How do you bind a small helical patch where acidic side chains sit right beside basic ones, with a tyrosine and a methionine offering much of the nonpolar surface? Any charge the binder brings can meet a partner or a repelling neighbour, and any polar group it buries has to give up water. That was the problem posed by this site on a helix-hairpin-helix DNA-binding motif class 1 domain-containing protein. All structures and outcomes here were computed rather than measured.

Target sequence: MKKLKYSILAAAFCMLPVTLTYANVDTSAITQQVKQAALNINTADVSQLSKLPGIGKKKAQAIIDYREAKGNFTSLEDLKMVKGIGKKLAAKLEGKVSF

Starting antibody Fv: VH: EVQLVQSGAEVKKPGESLKISCKGSGYTFTEYFIGWVRQMPGKGLEWMGYIDPYNGMARYSEKFKVQVTISADKSISTAYLQWSSLKASDTAMYYCARIVIEGKYYGAMDVWGQGTLVTVSS VL: DIVMTQTPLSLSVTPGQPASISCRSSQSLLNNRGKNKLHWYLQKPGQSPQLLIYEASKRASGVPDRFSGSGSGTDFTLKISRVEAEDVGVYYCMQTYYFPDTFGQGTKVEIK

Co-folded model of the target and the binder:
Amino acid sequence: MKKLKYSILAAAFCMLPVTLTYANVDTSAITQQVKQAALNINTADVSQLSKLPGIGKKKAQAIIDYREAKGNFTSLEDLKMVKGIGKKLAAKLEGKVSF
Amino acid sequence: EVQLVQSGAEVKKPGESLKISCKGSGYTFTEYFIGWVRQMPGKGLEWMGYIDPYNGMARYSEKFKVQVTISADKSISTAYLQWSSLKASDTAMYYCARIVIEGKYYGAMDVWGQGTLVTVSS
Amino acid sequence: DIVMTQTPLSLSVTPGQPASISCRSSQSLLNNRGKNKLHWYLQKPGQSPQLLIYEASKRASGVPDRFSGSGSGTDFTLKISRVEAEDVGVYYCMQTYYFPDTFGQGTKVEIK
């Protein structure tokens, strides 16, 4: 939860001068986590969608068709409404898309 | 030529089950979604949910999620709306409509069934 | 759920005169491809609804050109340039940008 993450960072920040033996928060790991920023499924074009695992041009167009017909996705569960995207493929997209 | 033909009017008692149908003809049934719309007597239109007949996946508005089941049999080009236990408050006209999912009408309900009047009274 | 608010709820029009119906959504219906996901339907007395306008401004096949739609984002208008007797009925706006799809309350158009 974001609040716990901020509390941990704040506590570590306040204690750094006294406990220099603590490993610093690895900003490169946080940056890498941010660099894996999920692709927004509701704004992405065919080219961007086609880079998702298991999503070729045909499925990327199907995502756009569904989005145009039924509006924005709100969860991975909604993606299973898209032709060619079942439970297994939707699960592979966890962490790779945002809404 | 494109038609959605619904099953006939129903008069039921509270607690009875009911399944009404919507048969599509003149088009490839699995290329469109089928939506269901309720109209209570003297009231406006209420969107209930829809189904993709190709894979049988349905979605519901929260109001109707536990009250009805939407299903389809693509081998006979038919969608269904059903209740396990009717209430008097289910008295309404029920429409099916096909939902365009490809092409220029995206999301619109371009063809509607004639409606099925369901009357639930003791 | 997205609230669609129509005004007026009832409209009495002299034949041959224009009519105008407003539909306002609680959220913008303009998608990232520049399309307004707002549609208009007419339900004539005793009949099923029929599609009139899709994507705010585009007439469906077979709809007379006296019907026009306009607006963008949250505010939309359906206009009938010269009301005819066959235009009597209830007009509904419907949005398809946010799940679940939602209708406006309807605007009853009558001839006086």
């Amino acid at each position: 939860m974001k609040k716990l993450k901020y509390s941990i960072l704040a506590a570590a920040f306040c204690m750094l001068p006294v406990t220099l033996t603590y490993a610093n928060v690895d900003t490169s790991a946080i940056t890498q986590q941010v660099k894996q920023a999920a692709l927004n499924i509701n704004t992405a074009d065919v080219s961007q969608l086609s880079k998702l695992p298991g999503i070729g041009k045909k499925k990327a167009q199907a995502i756009i068709d569904y989005r145009e017909a039924k509006g924005n996705f709100t969860s991975l569960e909604d993606l299973k409404m898209v032709k060619g995207i079942g439970k297994k493929l939707a699960a592979k997209l966890e962490g790779k898309v945002s809404f | 030529e494109v038609q959605l033909v619904q099953s006939g009017a129903e008069v039921k008692k509270p607690g009875e089950s009911l399944k009404i149908s919507c048969k599509g003809s003149g088009y490839t049934f699995t290329e469109y979604f089928i939506g269901w719309v309720r109209q209570m007597p003297g009231k406006g239109l209420e969107w209930m949910g829809y189904i993709d007949p190709y894979n049988g996946m349905a979605r519901y508005s929260e109001k109707f999620k536990v009250q009805v089941t939407i299903s389809a049999d693509k081998s006979i080009s038919t969608a269904y709306l059903q209740w396990s236990s009717l209430k008097a408050s289910d008295t309404a006209m029920y429409y099916c409509a096909r939902i365009v999912i490809e092409g220029k009408y995206y999301g619109a309900m371009d063809v509607w069934g004639q409606g099925t009047l369901v009357t639930v009274s003791s | 759920d997205i609230v669609m608010t129509q005004t007026p709820l009832s409209l009495s029009v002299t034949p041959g005169q224009p009519a105008s119906i407003s539909c306002r959504s609680s959220q913008s219906l303009l998608n990232n491809r520049g399309k307004n996901k707002l549609h208009w339907y007419l339900q004539k007395p005793g009949q099923s609804p029929q599609l009139l306008i899709y994507e705010a401004s585009k007439r469906a096949s077979g709809v007379p050109d006296r019907f026009s739609g306009s607006g963008s984002g949250t505010d939309f208008t359906l206009k009938i340039s010269r009301v005819e007797a066959e235009d009597v009925g209830v007009y509904y706006c419907m949005q398809t940008y946010y799940f679940p799809d939602t209708f406006g309350q309807g605007t009853k158009v009558e001839i006086k």

Binder residues carry H: for the heavy chain or L: for the light chain, and target residues have no prefix. Numbering is sequential along each chain, not by an antibody scheme. Each trial was made on the best design so far, called the template, and compared with it.

Trial 1 combined F to E at position H:33 with Y to H at position L:97, and was predicted to destabilize the complex severely. In the template, H:F33 in CDR-H1 lay against Y66, while L:Y97 in CDR-L3 rested on the loop residues G71 and N72. The variant could not be placed reliably on the target, so its contacts were unknown, and this trial alone could not apportion blame.

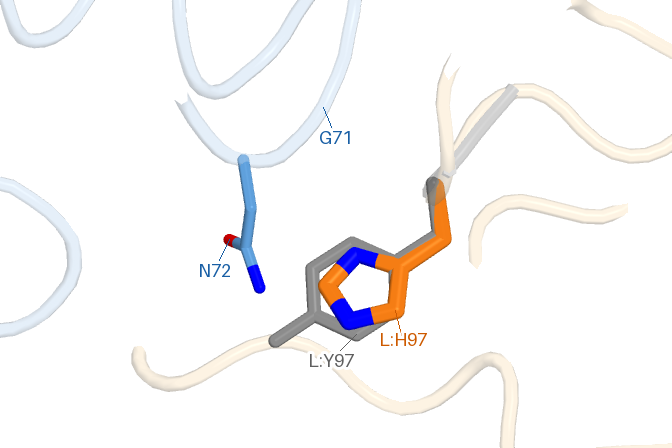
Y to H at position L:97 near G71 and N72, overlaid on the template's pose, with the old side chain gray, the new one orange and target residues blue. Each close-up shows one of several predicted models, with close polar atoms joined by dashes; the discussion ignores those that don't recur across predictions.

In trial 2, the predicted outcome of R to D at position H:59 was a large loss of engagement. This CDR-H2 arginine had formed a salt bridge with D78, hydrogen bonded to Y66 and leaned against M81. No dependable pose emerged for the variant. Aspartate was probably too short for those jobs, and it would have offered D78 a like charge.

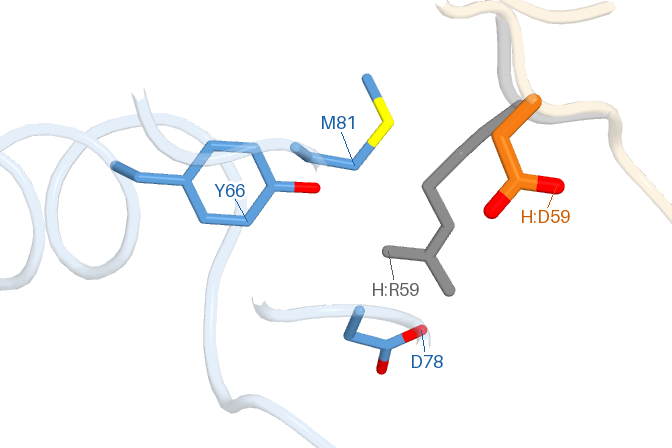
R to D at position H:59, overlaid on the template's pose, with Y66, D78 and M81.

Trial 3 carried F to E at position H:33 alone, and fell far short of the template in predicted binding. Again the model settled on no trustworthy arrangement. This swap was therefore damaging without the light-chain change of trial 1, plausibly because it replaced an aromatic partner for Y66 with a carboxylate that is costly to bury.

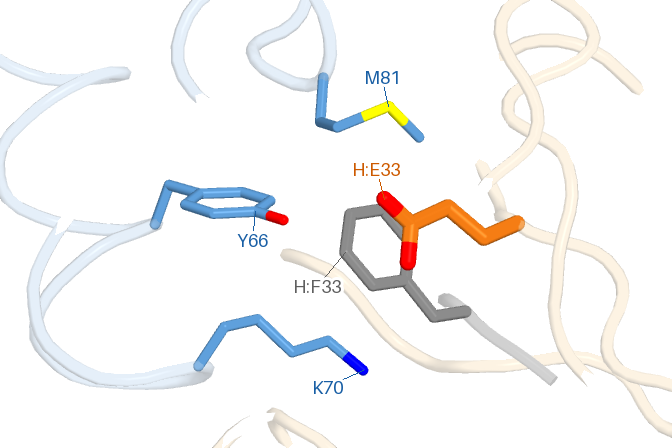
F to E at position H:33, with Y66, K70 and M81.

Once M to L at position H:57 was made in trial 4, the binder was expected to grip the target more tightly. Both side chains sat against M81 from CDR-H2. Elsewhere, the H:T30 backbone gained a hydrogen bond to K83, and L:R33 came into contact with E68. Leucine is branched and less flexible than methionine, so it may have seated the loop better while preserving the nonpolar contact. This variant became the template.

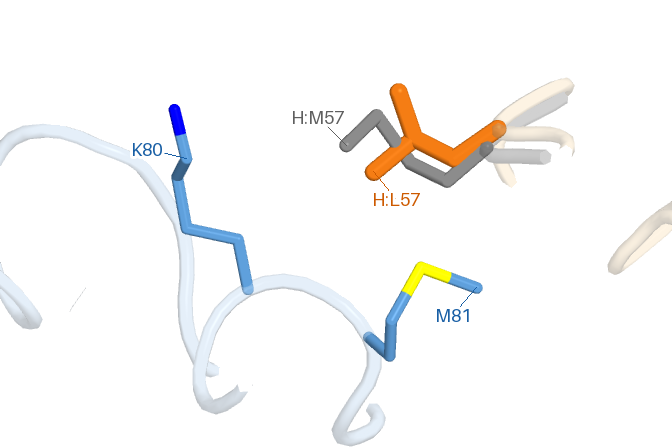
M to L at position H:57, with K80 and M81.

Trial 5, K to N at position L:37, seemed to diminish predicted affinity sharply. The CDR-L1 lysine had held E68 through both a salt bridge and a hydrogen bond to that residue's backbone. The variant had no reliable pose, but a short, neutral asparagine presumably lacked the reach and the charge to stand in.

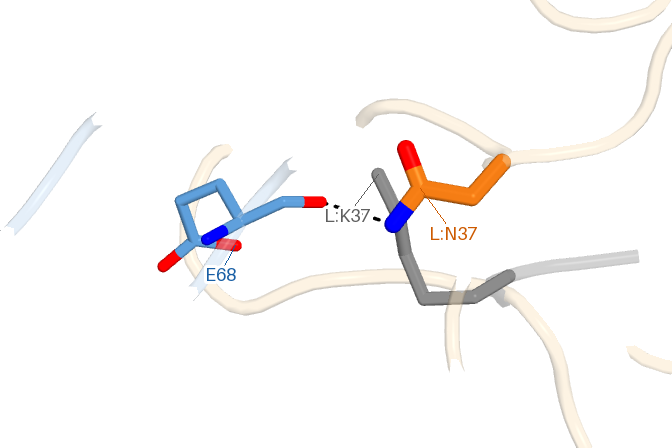
K to N at position L:37, with E68.

Trial 6, D to W at position L:101, greatly destabilized the modelled complex. This CDR-L3 aspartate had formed a salt bridge with K70, and with tryptophan there the binding geometry became uncertain. Either the missing charge or the bulky ring could have been responsible.

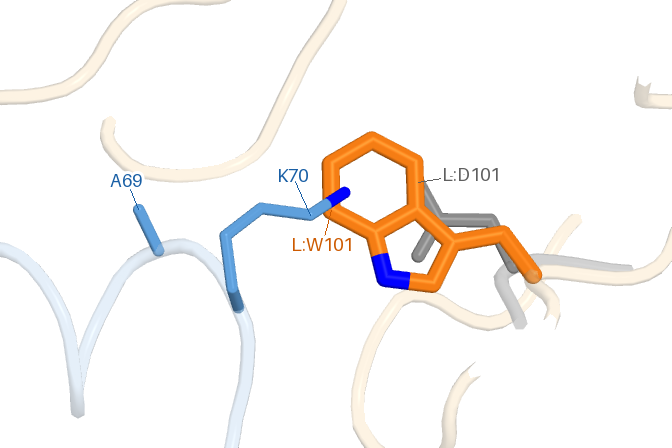
D to W at position L:101, overlaid on the template's pose, with A69 and K70.

For trial 7, D to N at position L:101, the computed outcome was a large loss of engagement, again without a credible pose. Asparagine is nearly the same size and shape as aspartate but cannot form a salt bridge. Losing the negative charge opposite K70 was thus the simplest explanation for both swaps at this position.

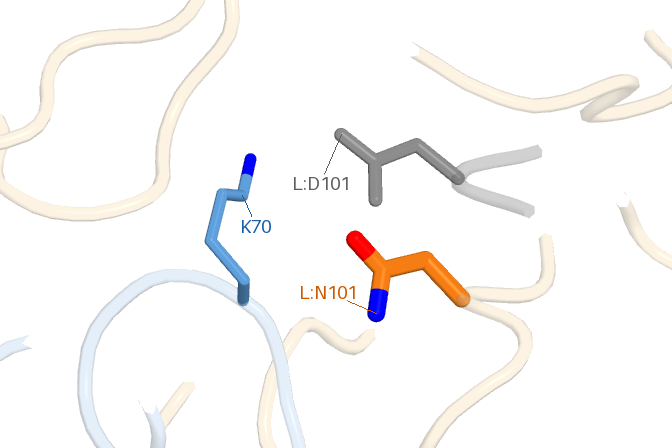
D to N at position L:101, with K70.

Trial 8 repeated R to D at position H:59, now alongside H:L57, and badly underperformed the template in predicted binding. The arginine had still been engaging Y66, D78 and M81, and the variant again could not be positioned with confidence. The nearby leucine evidently did not compensate.

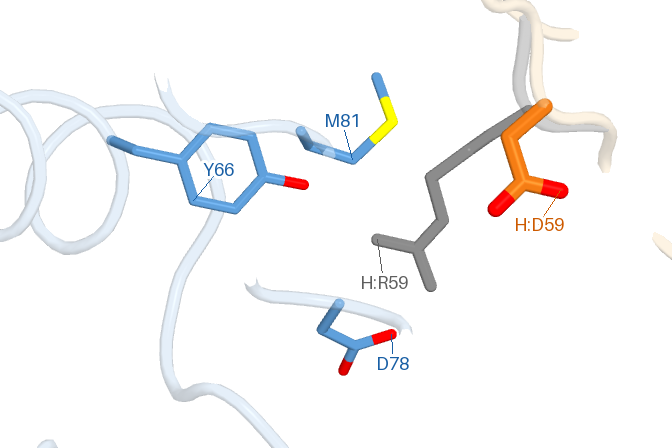
R to D at position H:59, laid onto the template's pose, beside Y66, D78 and M81.

With E to N at position H:102 in trial 9, the binder was expected to grip about as tightly as the template. The CDR-H3 glutamate had lain against D65 despite their like charges, whereas asparagine only grazed it. Relief of repulsion may have been offset by lost contact, or the position may have mattered little. The swap was not carried forward.

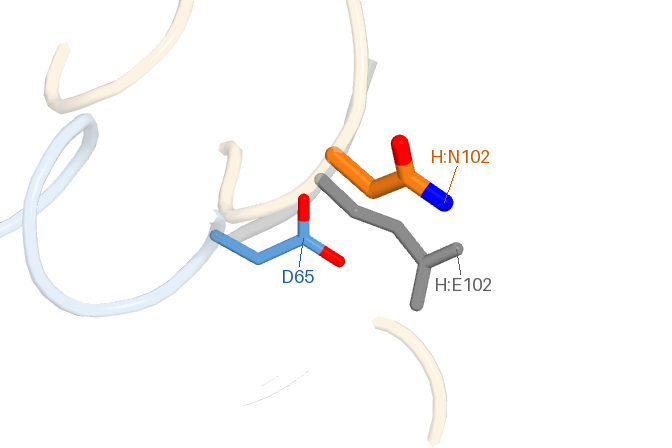
E to N at position H:102, with D65.

Trial 10, Y to Q at position H:106, appeared to enhance predicted affinity greatly. The CDR-H3 tyrosine had hydrogen bonded to D65 and spread across D65, E68 and A69 on the helix. Glutamine kept the hydrogen bond and shed the broader contact.

The rest of the interface shifted too. H:F33 reached M81, H:L57 reached K80 and H:I101 met D65. The unfavourable approach of L:E55 to E68 disappeared, as did the L:K37 salt bridge to E68 and a hydrogen bond from L:Y97 to N72. One reading is that a slimmer side chain let the heavy chain settle more closely while still satisfying D65. This variant became the template.

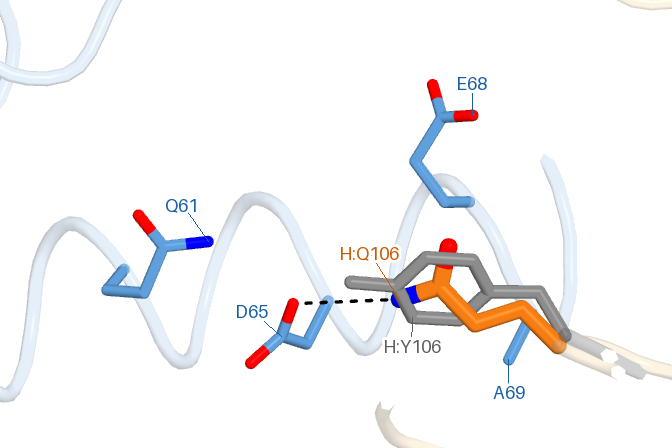
Y to Q at position H:106, with Q61, D65, E68 and A69.

Trial 11 paired Y to F at position H:54 with Q to G at position H:106, and strongly destabilized the predicted complex. H:Y54 in CDR-H2 had rested on K83, but phenylalanine made no consistent contact. Glycine lost the D65 hydrogen bond and merely skimmed E68 and A69. Meanwhile H:I101 moved from D65 to A69 and K70, and H:L57 left M81. Both swaps removed a polar group, and either could have driven the loss.

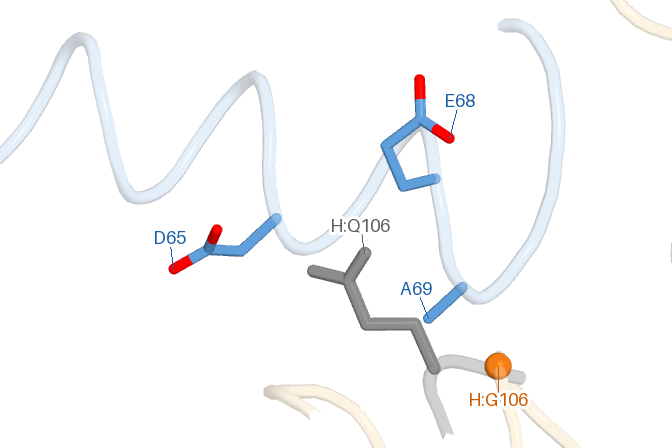
Q to G at position H:106, with D65, E68 and A69.

In trial 12, the predicted outcome of T to D at position H:30 plus D to A at position H:52 was an improvement. Before and after, H:30 in CDR-H1 only brushed K83 and H:52 in CDR-H2 only brushed M81, so their direct contacts did not explain it. Elsewhere, H:Y54 gained a hydrogen bond to the M81 backbone, H:F33 traded M81 for K70, and L:K37 recovered its salt bridge with E68. Removing an acid near nonpolar M81 or adding one near K83 might have helped, but neither swap was tested alone. Both entered the template.

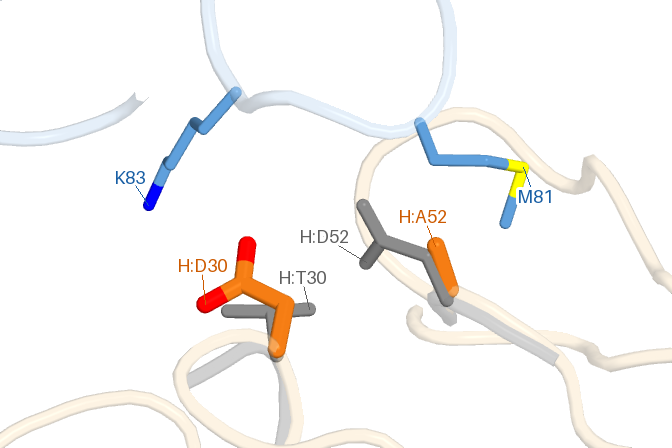
T to D at position H:30 and D to A at position H:52, with M81 and K83.

Trial 13, carrying Y to H at position H:54 and Q to W at position H:106, trailed the template by a wide margin in modelled binding. Histidine stayed against K83 but gave up the tyrosine's contact with M81, including the backbone hydrogen bond. Tryptophan covered E68 and A69 without bonding to D65, and H:F33 slipped from K70 back to M81. The lost hydrogen bonds were plausible causes, though their effects could not be separated.

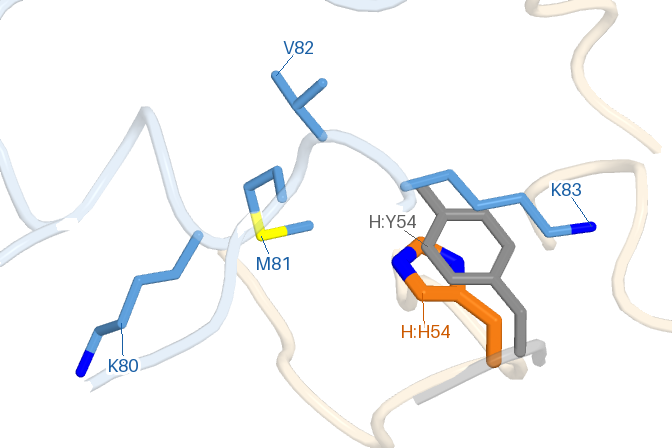
Y to H at position H:54, with K80, M81, V82 and K83.

Once I to R at position H:101 and K to G at position L:35 were made in trial 14, the predicted grip was far looser. The CDR-H3 isoleucine had sat against D65, whereas arginine made only glancing contact with D65, A69 and K83. Glycine removed a CDR-L1 salt bridge to E68 and offered no lasting contact instead. H:Q106 also lost its bond to D65, and L:Y97 left N72. New contacts from H:Y50, H:R59 and H:I99 apparently could not make up for the pair.

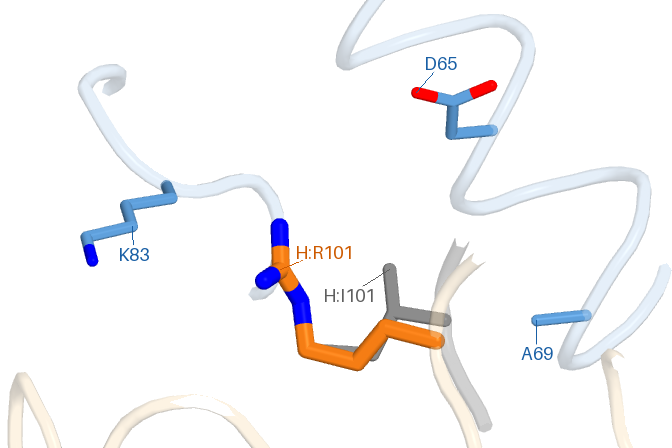
I to R at position H:101, with D65, A69 and K83.

Trial 15, V to L at position H:100 with F to W at position L:99, seemed to cut computed affinity steeply. H:100 stayed at the fringe of A69. L:F99 had scarcely reached K70, and the tryptophan bonded to N72 through its own backbone. H:Y50 and H:R59 gained contacts too, but H:Q106 lost its D65 bond, H:F33 left K70 and L:R33 no longer lay against E68. The added bulk may have nudged the binder into a poorer fit.

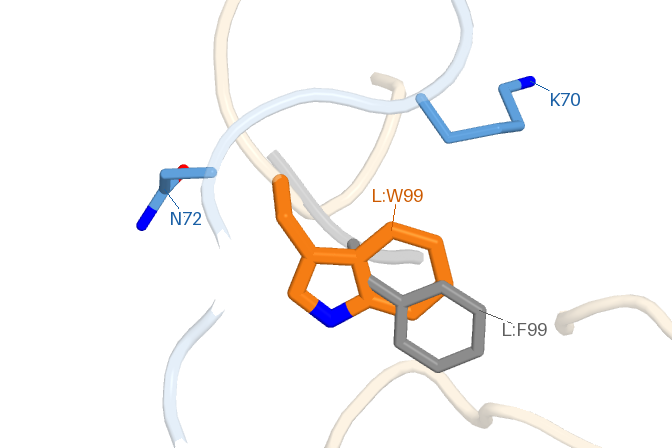
F to W at position L:99, with K70 and N72.

Trial 16 combined A to V at position H:52 with Q to K at position H:106, and was predicted to destabilize the complex. Valine, like alanine, hardly met M81. Lysine replaced the hydrogen bond to D65 with a salt bridge and lay across D65, E68 and A69, much as tyrosine had. L:N32 gained a bond to the N42 backbone, but H:Y50 left M81, L:Y97 left N72 and L:K37 lost its salt bridge. The new charge pair was not enough, although valine may have shared the blame.

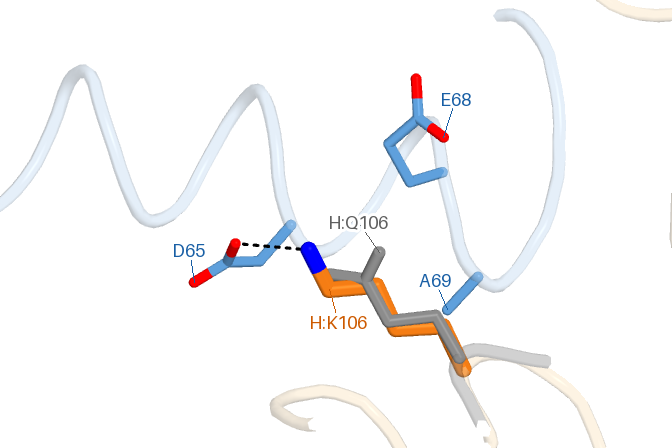
Q to K at position H:106, with D65, E68 and A69.

In trial 17, the computed outcome of T to D at position L:96 was a loss of engagement. Both CDR-L3 residues made only marginal contact with A69, K70 and G71. L:N32 gained a hydrogen bond to the N42 backbone, while the L:K37 salt bridge to E68 and the L:Y97 contact with N72 disappeared. The extra acid may have disturbed the charge balance around E68, but its own contacts gave no clear explanation.

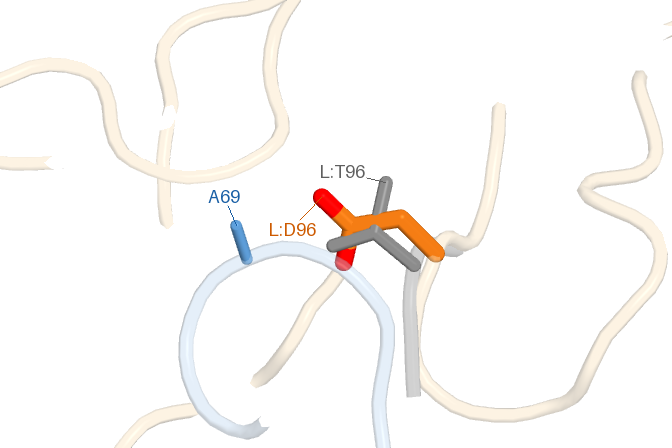
T to D at position L:96, with A69.

The best design overall was the template from trial 12. It carried M to L at position H:57, Y to Q at position H:106, T to D at position H:30 and D to A at position H:52. Its predicted binding was far better than the starting design's, and its interface was modelled with confidence.

Final sequence: VH: EVQLVQSGAEVKKPGESLKISCKGSGYTFDEYFIGWVRQMPGKGLEWMGYIAPYNGLARYSEKFKVQVTISADKSISTAYLQWSSLKASDTAMYYCARIVIEGKYQGAMDVWGQGTLVTVSS VL: DIVMTQTPLSLSVTPGQPASISCRSSQSLLNNRGKNKLHWYLQKPGQSPQLLIYEASKRASGVPDRFSGSGSGTDFTLKISRVEAEDVGVYYCMQTYYFPDTFGQGTKVEIK

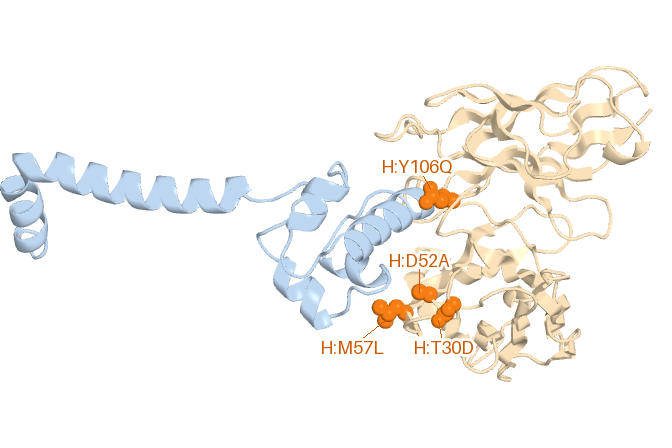
The whole final complex, with the target pale blue, the binder pale orange and side chains that differ from the start as orange spheres.

Taken together, the predictions favoured a binder that answered the target's charges individually: arginine at H:59 for D78, aspartate at L:101 for K70, and lysine at L:37 for E68, which L:R33 and L:K35 also engaged. Around Y66, K70 and M81 they favoured aromatic and nonpolar surface, with phenylalanine at H:33 and leucine at H:57 alongside the untested H:Y50. At H:106 they preferred glutamine, a slim, neutral hydrogen-bonding partner for D65. Support for tyrosine at H:54, isoleucine at H:101, lysine at L:35, aspartate at H:30 and alanine at H:52 was less certain, since it came only from paired swaps.

The predictions disfavoured neutralizing or reversing the charges at H:59, L:37 and L:101, putting an acid at H:33 or L:96, and enlarging H:100 and L:99 together. They gave no reason to chase a new hydrogen bond or salt bridge at the expense of the existing fit around D65, E68, K70 and M81.